Antibody Fv design against an Actinomycetota acylphosphatase

Target, acylphosphatase: MENNSQDTALIRRRLLISGRVQGVWFRDSCSAQARENGVFGWVRNTPNGAVEAVFEGAPEDVERLIEWSKSGPTHAVVESVEVEIEEHEGLSEFWIK

Starting Fv, numbered sequentially along each chain: VH: QVQLQESGPGLVAPSQSLSITCTVSGFSLTDYYVNWVRQPPGKGLEWLGMIWGDGRTAYNSALKSRLSISKDNSKSQVFLKMNSLHTDDTARYYCAREDDSDLEYWGQGTTLTVSS VL: DIVLTQSPASLSASVGETVTITCRASGNIYNDLAWYQQKQGKSPQLLVYYASNLADGVPSRFSGSGSGTQYSLKINSLQPEDFGSYYCQHAYVNSITFGGGTKLEIK

Predicted complex (target, then binder):
């Protein structure tokens, strides 16, 4: 099985990241991780205390960012990461909302 | 106190260009997104576009060939420009600050009439 | 692209009644939906954010609910000052969409 993650098989995942995840630089760290992994999308705080994100890119790159999200930055305490599969939309940047 | 105030020409002839200024106070334009929304008389709200804190812009796809949004952070001003005006561009034009995907702070709006 | 379909387009009700306005999204918006009130001649004012949270200063007779593609704004015990227009709104990463509006007239 070889790496064909860079061809037309791009994916999109939506994450809901729960725990002590706001006020710990989660969004900034997530944006930096997305840039390092070539992942596009966005990240935001929700009013109920979670972090919501969308990741688009090659499956391997998106999966690495999902795995990173299970821990987050140093001061985060991630209790759960819910992942939903969505159709790829073709985002070409990463935003902090 | 967060405030936004629109100012514009009031009356403009068809085919001319519009320029409206949103002057903000109580926050930095580098920290918040500003959106432009218009409302024709008796009609609903129509989003026109936005400018991010870092200066990136996005526009309503139906109008984007005629729109330009820019800002001057040091003057606390956001600018909306629209070319090739028609009479159906007659509307009240608002600027609003986006807070986590909602528009909590709005200006009072300024009316543009496009007429000969 | 998400389309918001708001209903009804207009509504007449008496003071003291309870009314419900609905907003249907063309796809899942994950509770990222706001409601605005606009009184005649005034700017819109935020009522509800993230589907169900009341903005500061909004009377408790207003409530938002829903999930997925179906959202509602409920106004209990309608007051004379509640007449005007109501709009739902969703924000994408690089755009904002409004519903078509509901005009509420008080008899």
């Amino acid at each position: 099985m070889e790496n064909n993650s860079q061809d037309t098989a791009l994916i999109r995942r939506r994450l809901l990241i729960s725990g002590r995840v706001q006020g710990v630089w989660f969004r900034d760290s997530c944006s930096a991780q997305a840039r390092e992994n070539g992942v596009f999308g966005w990240v935001r705080n929700t009013p109920n205390g979670a972090v919501e994100a969308v990741f688009e890119g090659a499956p391997e790159d998106v999966e690495r960012l999902i795995e990173w999200s299970k821990s987050g930055p140093t001061h985060a305490v991630v209790e759960s990461v819910e992942v939903e599969i969505e159709e790829h939309e073709g985002l070409s940047e990463f935003w902090i909302k | 106190q967060v405030q936004l105030q629109e100012s514009g020409p009031g009356l403009v002839a068809p085919s001319q260009s519009l320029s409206i200024t949103c002057t903000v106070s109580g926050f930095s334009l580098t920290d918040y997104y500003v959106n432009w929304v218009r409302q024709p008389p008796g009609k609903g709200l129509e989003w026109l576009g936005m400018i991010w804190g870092d200066g990136r812009t996005a526009y309503n796809s139906a109008l984007k060939s005629r729109l330009s949004i820019s800002k001057d952070n040091s003057k606390s001003q956001v600018f909306l420009k629209m070319n090739s005006l028609h009479t159906d561009d007659t509307a009240r034009y608002y600027c609003a600050r986006e807070d986590d995907s909602d528009l909590e702070y709005w200006g009072q709006g300024t009316t543009l009439t496009v007429s000969s | 692209d998400i389309v918001l379909t708001q209903s009804p387009a207009s509504l007449s009700a008496s003071v003291g009644e309870t009314v419900t306005i609905t907003c249907r999204a063309s796809g899942n918006i994950y509770n990222d939906l706001a409601w605005y009130q606009q009184k005649q001649g005034k700017s819109p004012q935020l009522l509800v954010y993230y589907a169900s949270n009341l903005a500061d200063g909004v009377p408790s007779r207003f409530s938002g609910s829903g999930s997925g593609t179906q959202y509602s704004l409920k106004i209990n015990s309608l007051q004379p000052e509640d007449f005007g227009s109501y709009y739902c709104q969703h924000a994408y990463v690089n755009s904002i969409t409004f519903g078509g509006g509901t005009k509420l007239e008080i008899k």

All structures and binding effects described here are computed rather than measured.

1. In VH CDR-H1, Y33 hydrogen-bonds to the backbone of target I96. What does Y to W at position 33 do? Prediction: The replacement is expected to reduce affinity, and the complex cannot be modelled reliably. Tryptophan is bulkier and lacks the hydroxyl that presumably makes this bond. The starting design remains the baseline.

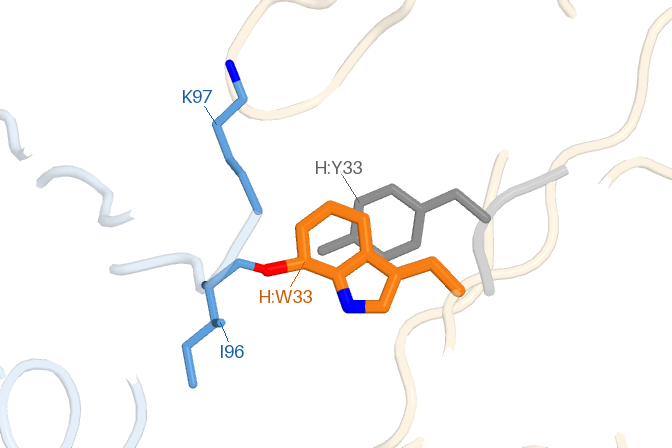
VH Y to W at position 33 near target I96 and K97, with the old side chain gray, the new one orange and target residues blue. Here and below, any dashes link polar atoms that lie close in one sampled model; the text counts only contacts that most of the models share.

2. VL Y30, in CDR-L1, rests against target R14 and E84 and hydrogen-bonds to E84 and E86. How does Y to H at position 30 compare? Prediction: It comes out ahead and enters the baseline. Histidine keeps the packing and the bond to E84, while trading the bond to E86 for one to R14. A compact ring that can both donate and accept hydrogen bonds probably suits these oppositely charged strand residues.

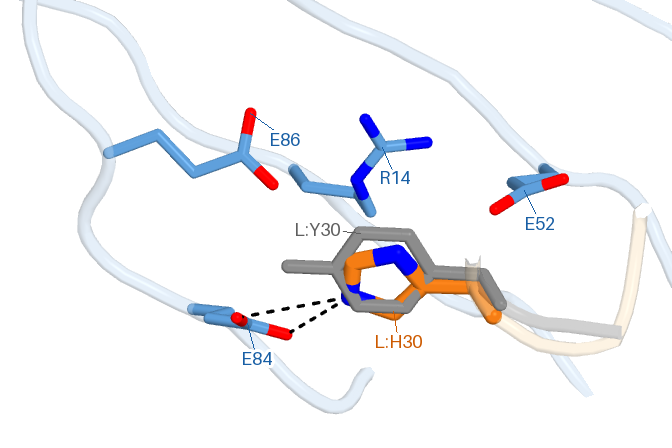
VL Y to H at position 30, with target R14, E52, E84 and E86.

3. In VL CDR-L3, Y92 grazes target E89 and K97, while V93 sits against W42, W95 and K97. What follows from Y to D at position 92 together with V to I at position 93? Prediction: The pair is computed to be favorable, and both are carried forward. D92 only brushes target K97, and I93 keeps valine's partners. An acid near lysine or a fuller hydrophobic fit might help, but the contacts give no clear explanation and neither replacement can be credited alone.

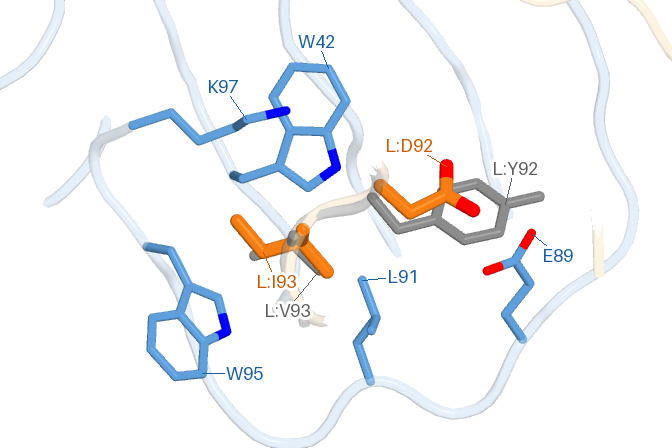
VL Y to D at position 92 and V to I at position 93, with target W42, E89, L91, W95 and K97.

4. VL N53, in CDR-L2, makes only glancing contact with target loop residues P47 and N48. What is the effect of N to F at position 53? Prediction: This is expected to enhance affinity, so F53 joins the baseline. The phenyl ring lies against both loop residues. Aromatic faces pair well with proline, and the added nonpolar contact is the likely benefit.

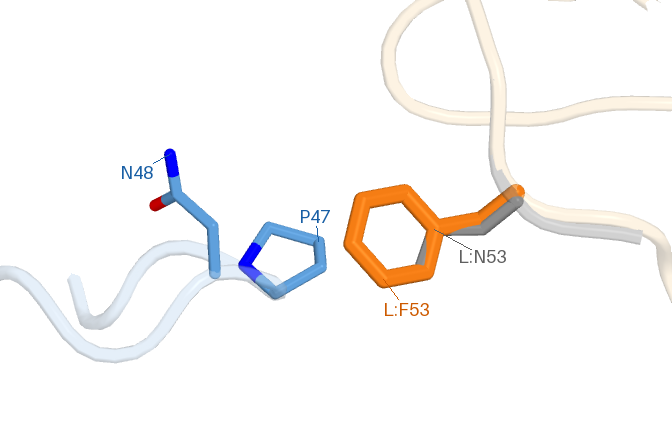
VL N to F at position 53, with target P47 and N48.

5. VL H30 touches and hydrogen-bonds to target R14 and E84, and VL I93 lies against W42, W95 and K97. How does the design fare with H to N at position 30 and I to Y at position 93? Prediction: It is strongly disfavored by the calculation, with no dependable binding geometry, and the baseline stands. Asparagine gives up the ring, and tyrosine may crowd the target's tryptophans. Either or both could be responsible.

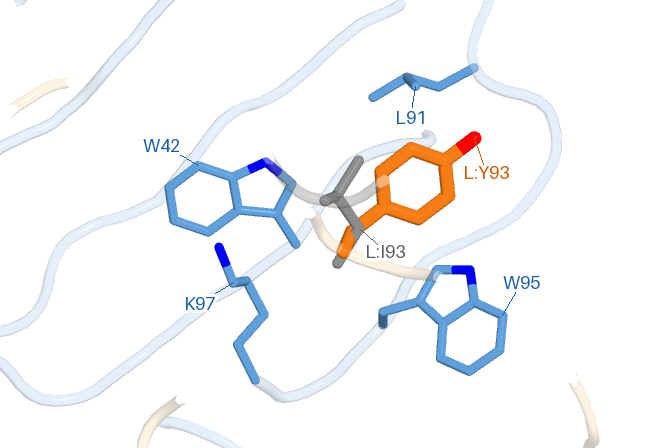
VL I to Y at position 93, with target W42, L91, W95 and K97.

6. In VH CDR-H2, R56 contacts target E93 and W95 and forms a salt bridge with E93. What happens with R to Y at position 56? Prediction: The two designs come out about level, and the baseline keeps arginine. Tyrosine still covers target W95 but loses the salt bridge, while VH S101 gains a hydrogen bond to target K97. The bridge may be dispensable, or the new bond may offset its loss.

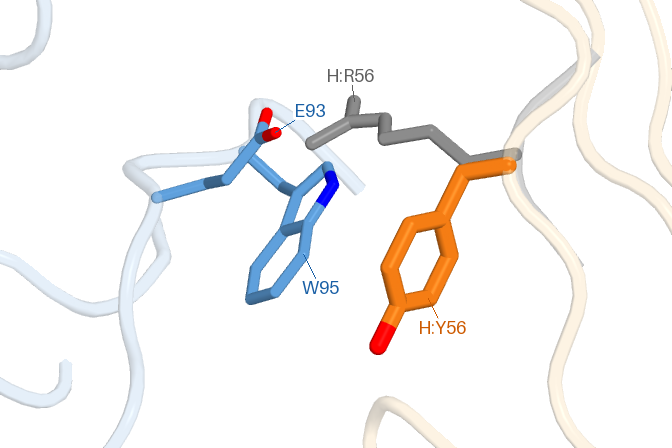
VH R to Y at position 56, with target E93 and W95.

7. VL Y50, in CDR-L2, lies across target T46, P47 and N48. Where does Y to Q at position 50 leave the design? Prediction: It falls far behind, and no trustworthy pose emerges. Glutamine can hydrogen-bond but offers no broad ring, which suggests that aromatic packing here helps seat the Fv. Y50 stays.

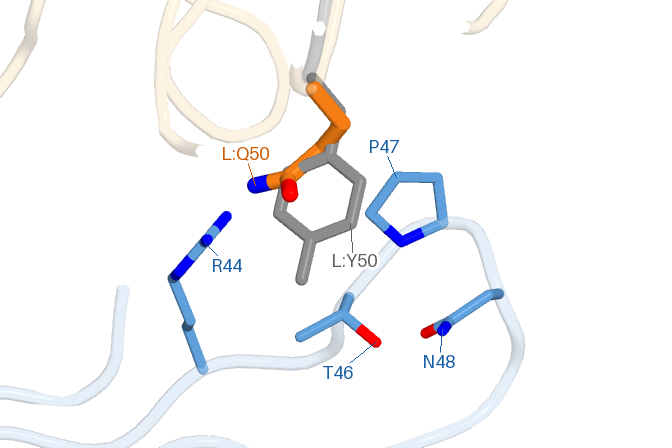
VL Y to Q at position 50, with target R44, T46, P47 and N48.

8. In VH CDR-H3, S101 hydrogen-bonds to target R44. What does S to D at position 101 do? Prediction: Computed binding is essentially unchanged, and serine is retained. Aspartate forms salt bridges with target R44 and K97, yet these bring no net gain. The cost of stripping water from the charges may cancel their attraction.

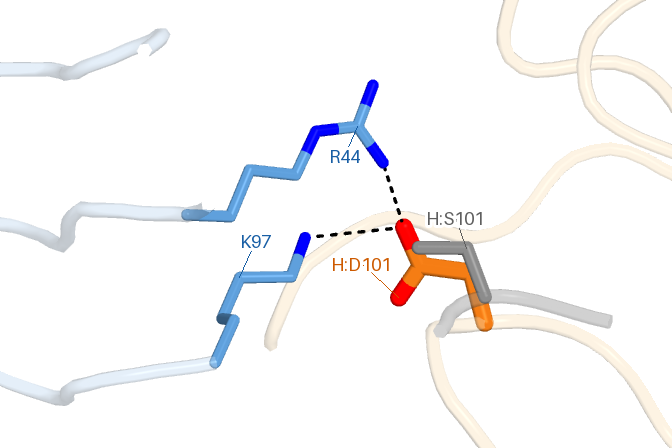
VH S to D at position 101, with target R44 and K97.

9. In VL CDR-L3, I93 meets target W42, W95 and K97, while N94 just skims L91 and W95. This round combines I to V at position 93 with N to P at position 94. How does it compare? Prediction: The variant is expected to be a stronger binder and becomes the baseline. V93 keeps the same partners, and P94 settles against target W95. VH W52 loses its packing with W95, while VH Y33 gains contact with target W95 and K97 and bonds again to the I96 backbone. Proline may stiffen CDR-L3 and supply a nonpolar face, though its effect is not separated from the return to valine.

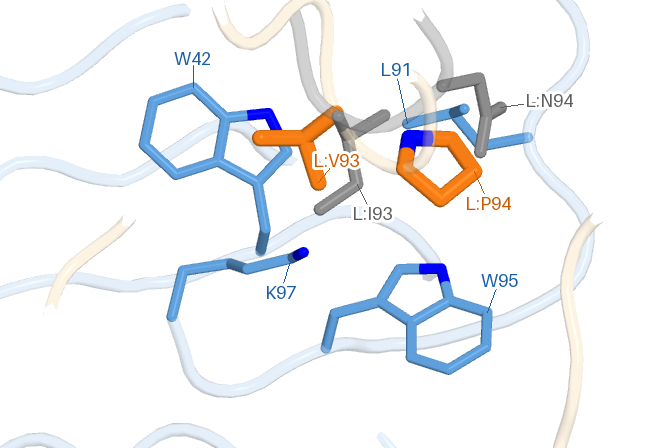
VL I to V at position 93 and N to P at position 94, with target W42, L91, W95 and K97.

10. VH M50, in CDR-H2, presses against target W95, and VL H30 engages target R14 and E84. What comes of M to Q at VH position 50 with H to D at VL position 30? Prediction: The combination is computed to be highly unfavorable, and its placement on the target is uncertain. Glutamine would put a polar amide against tryptophan, and aspartate could repel target E84, but the two effects cannot be told apart. Neither replacement is kept.

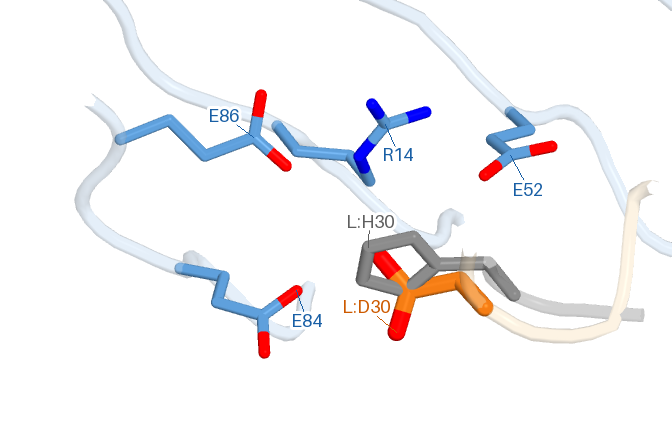
VL H to D at position 30, with target R14, E52, E84 and E86.

11. VH M50 and VL P94 both touch target W95. What is the result of M to L at VH position 50 and P to L at VL position 94? Prediction: A weaker binder is expected, so the baseline holds. VL L94 still reaches W95, but VH L50 has no consistent target contact, and VH D100 loses its salt bridge to target R27 in a helix. Methionine's reach, proline's rigidity or both may matter more than hydrophobicity alone.

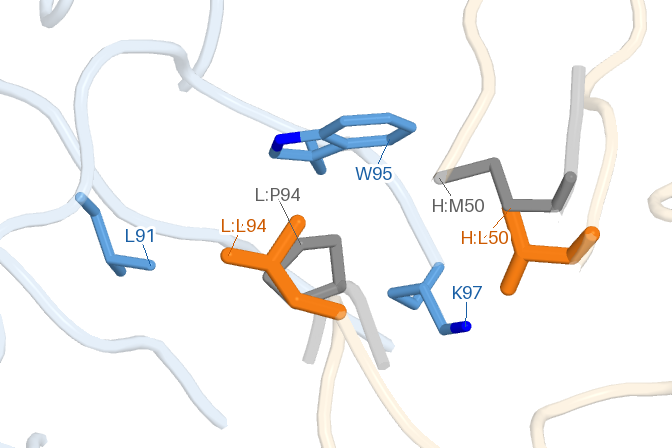
VH M to L at position 50 and VL P to L at position 94, with target L91, W95 and K97.

12. In VL CDR-L1, D32 sits against target strand residue R44 and forms a salt bridge with it. How does D to Y at position 32 fare? Prediction: The calculation disfavors it, and D32 stays. Tyrosine contacts target R44 and E52 and hydrogen-bonds to E52, while VH S101 and the VL A91 backbone gain bonds to R44. These additions apparently do not make up for losing a well-placed charge pair.

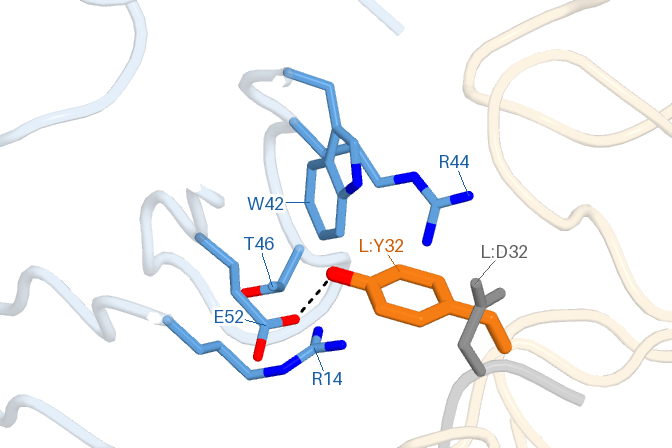
VL D to Y at position 32, with target R14, W42, R44, T46 and E52.

13. VL F53 covers target P47 and N48. What does F to N at position 53 do in the current baseline? Prediction: It is expected to reduce affinity, and phenylalanine is kept. Asparagine only grazes P47. This mirrors round 4 and strengthens the inference that the ring's packing is useful.

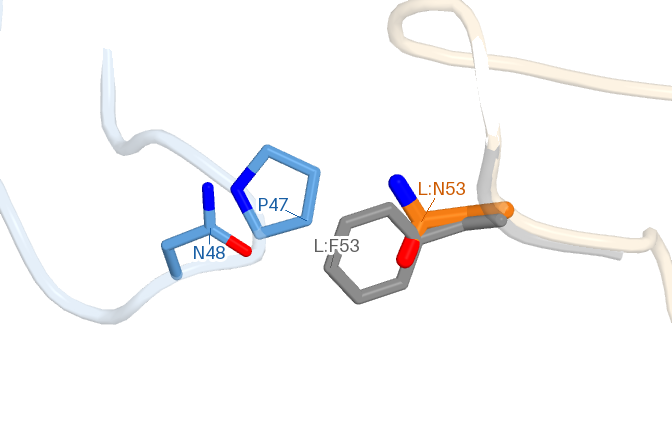
VL F to N at position 53, with target P47 and N48.

14. VH Y33 lies along target W95, I96 and K97 and bonds to the I96 backbone, while VL P94 touches W95. What follows from Y to N at VH position 33 with P to A at VL position 94? Prediction: The pair comes out behind and is dropped. Neither smaller residue keeps a steady hold on the target. VH M50 leaves target W95, VH R56 loses a bond to the target F94 backbone, and VH E98 loses its salt bridge to target K97. In return, VH W52 meets W95 and VL D32 pairs with K97. The grip on the target's C-terminal segment probably loosens, though neither replacement can be singled out.

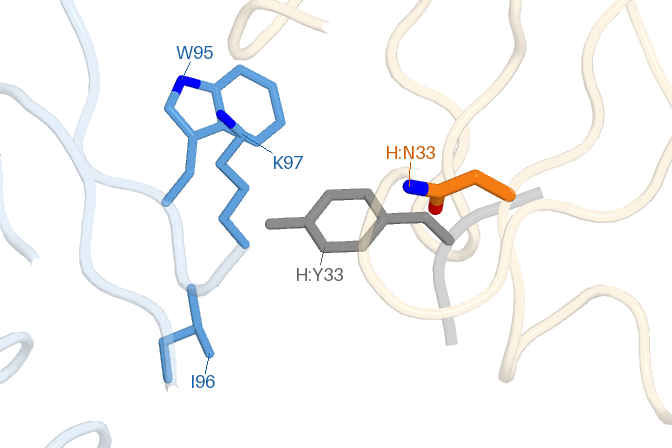
VH Y to N at position 33, with target W95, I96 and K97.

15. VL D32 remains in contact with target R44 through packing and a salt bridge. What is the effect of D to E at position 32? Prediction: The replacement is computed to be unfavorable, leaving the baseline unchanged. Glutamate pairs with target K97 instead of R44 and comes close to the negative charge of target E52. Together with round 12, this suggests that both charge and length matter here.

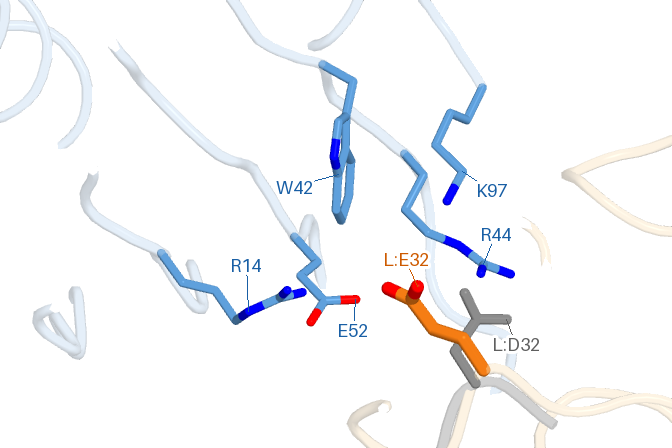
VL D to E at position 32, with target R14, W42, R44, E52 and K97.

The best design is the baseline from round 9, which is predicted to bind far better than the start and has a confidently modelled interface. VH is unchanged, while VL carries H30, F53, D92 and P94.

Final Fv: VH: QVQLQESGPGLVAPSQSLSITCTVSGFSLTDYYVNWVRQPPGKGLEWLGMIWGDGRTAYNSALKSRLSISKDNSKSQVFLKMNSLHTDDTARYYCAREDDSDLEYWGQGTTLTVSS VL: DIVLTQSPASLSASVGETVTITCRASGNIHNDLAWYQQKQGKSPQLLVYYASFLADGVPSRFSGSGSGTQYSLKINSLQPEDFGSYYCQHADVPSITFGGGTKLEIK

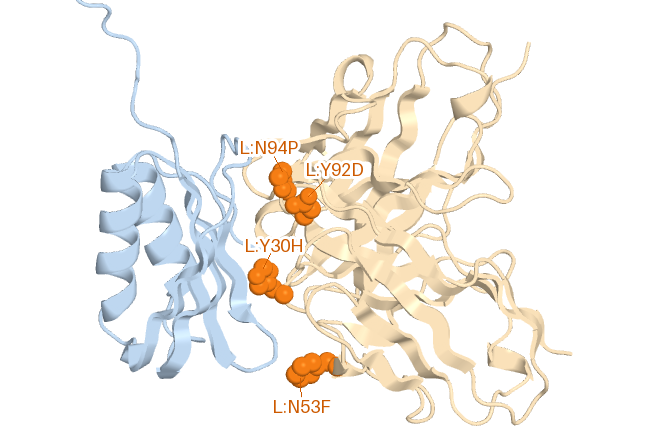
The whole final complex, with the target pale blue, the binder pale orange and side chains that differ from the start as orange spheres.

The predictions favor a close fit around the target's C-terminal segment. Target W95 is met by VH Y33, M50 and R56 and by VL V93 and P94. Tyrosine at VH 33 adds a backbone hydrogen bond, while VH 56 tolerates arginine or tyrosine. A small branched hydrophobic residue suits VL 93. Support for VH M50 and VL P94 comes only from paired replacements, as does that for VL D92, which ends up near the like-charged target E89.

Elsewhere, the calculations favor aromatic rings at VL 50 and 53 over the target's P47 loop, where VL framework residue Y49 also rests. They prefer histidine at VL 30 against target R14 and E84, and a short acid at VL 32 for target R44. VH E98 and D100 provide modelled salt bridges to target K97 and R27, although neither was varied.

The predictions argue against enlarging VH Y33 to tryptophan, putting amides in place of the rings at VL 50 and 53, or lengthening VL 32 toward target E52. Extra salt bridges or hydrogen bonds do not by themselves ensure better predicted binding.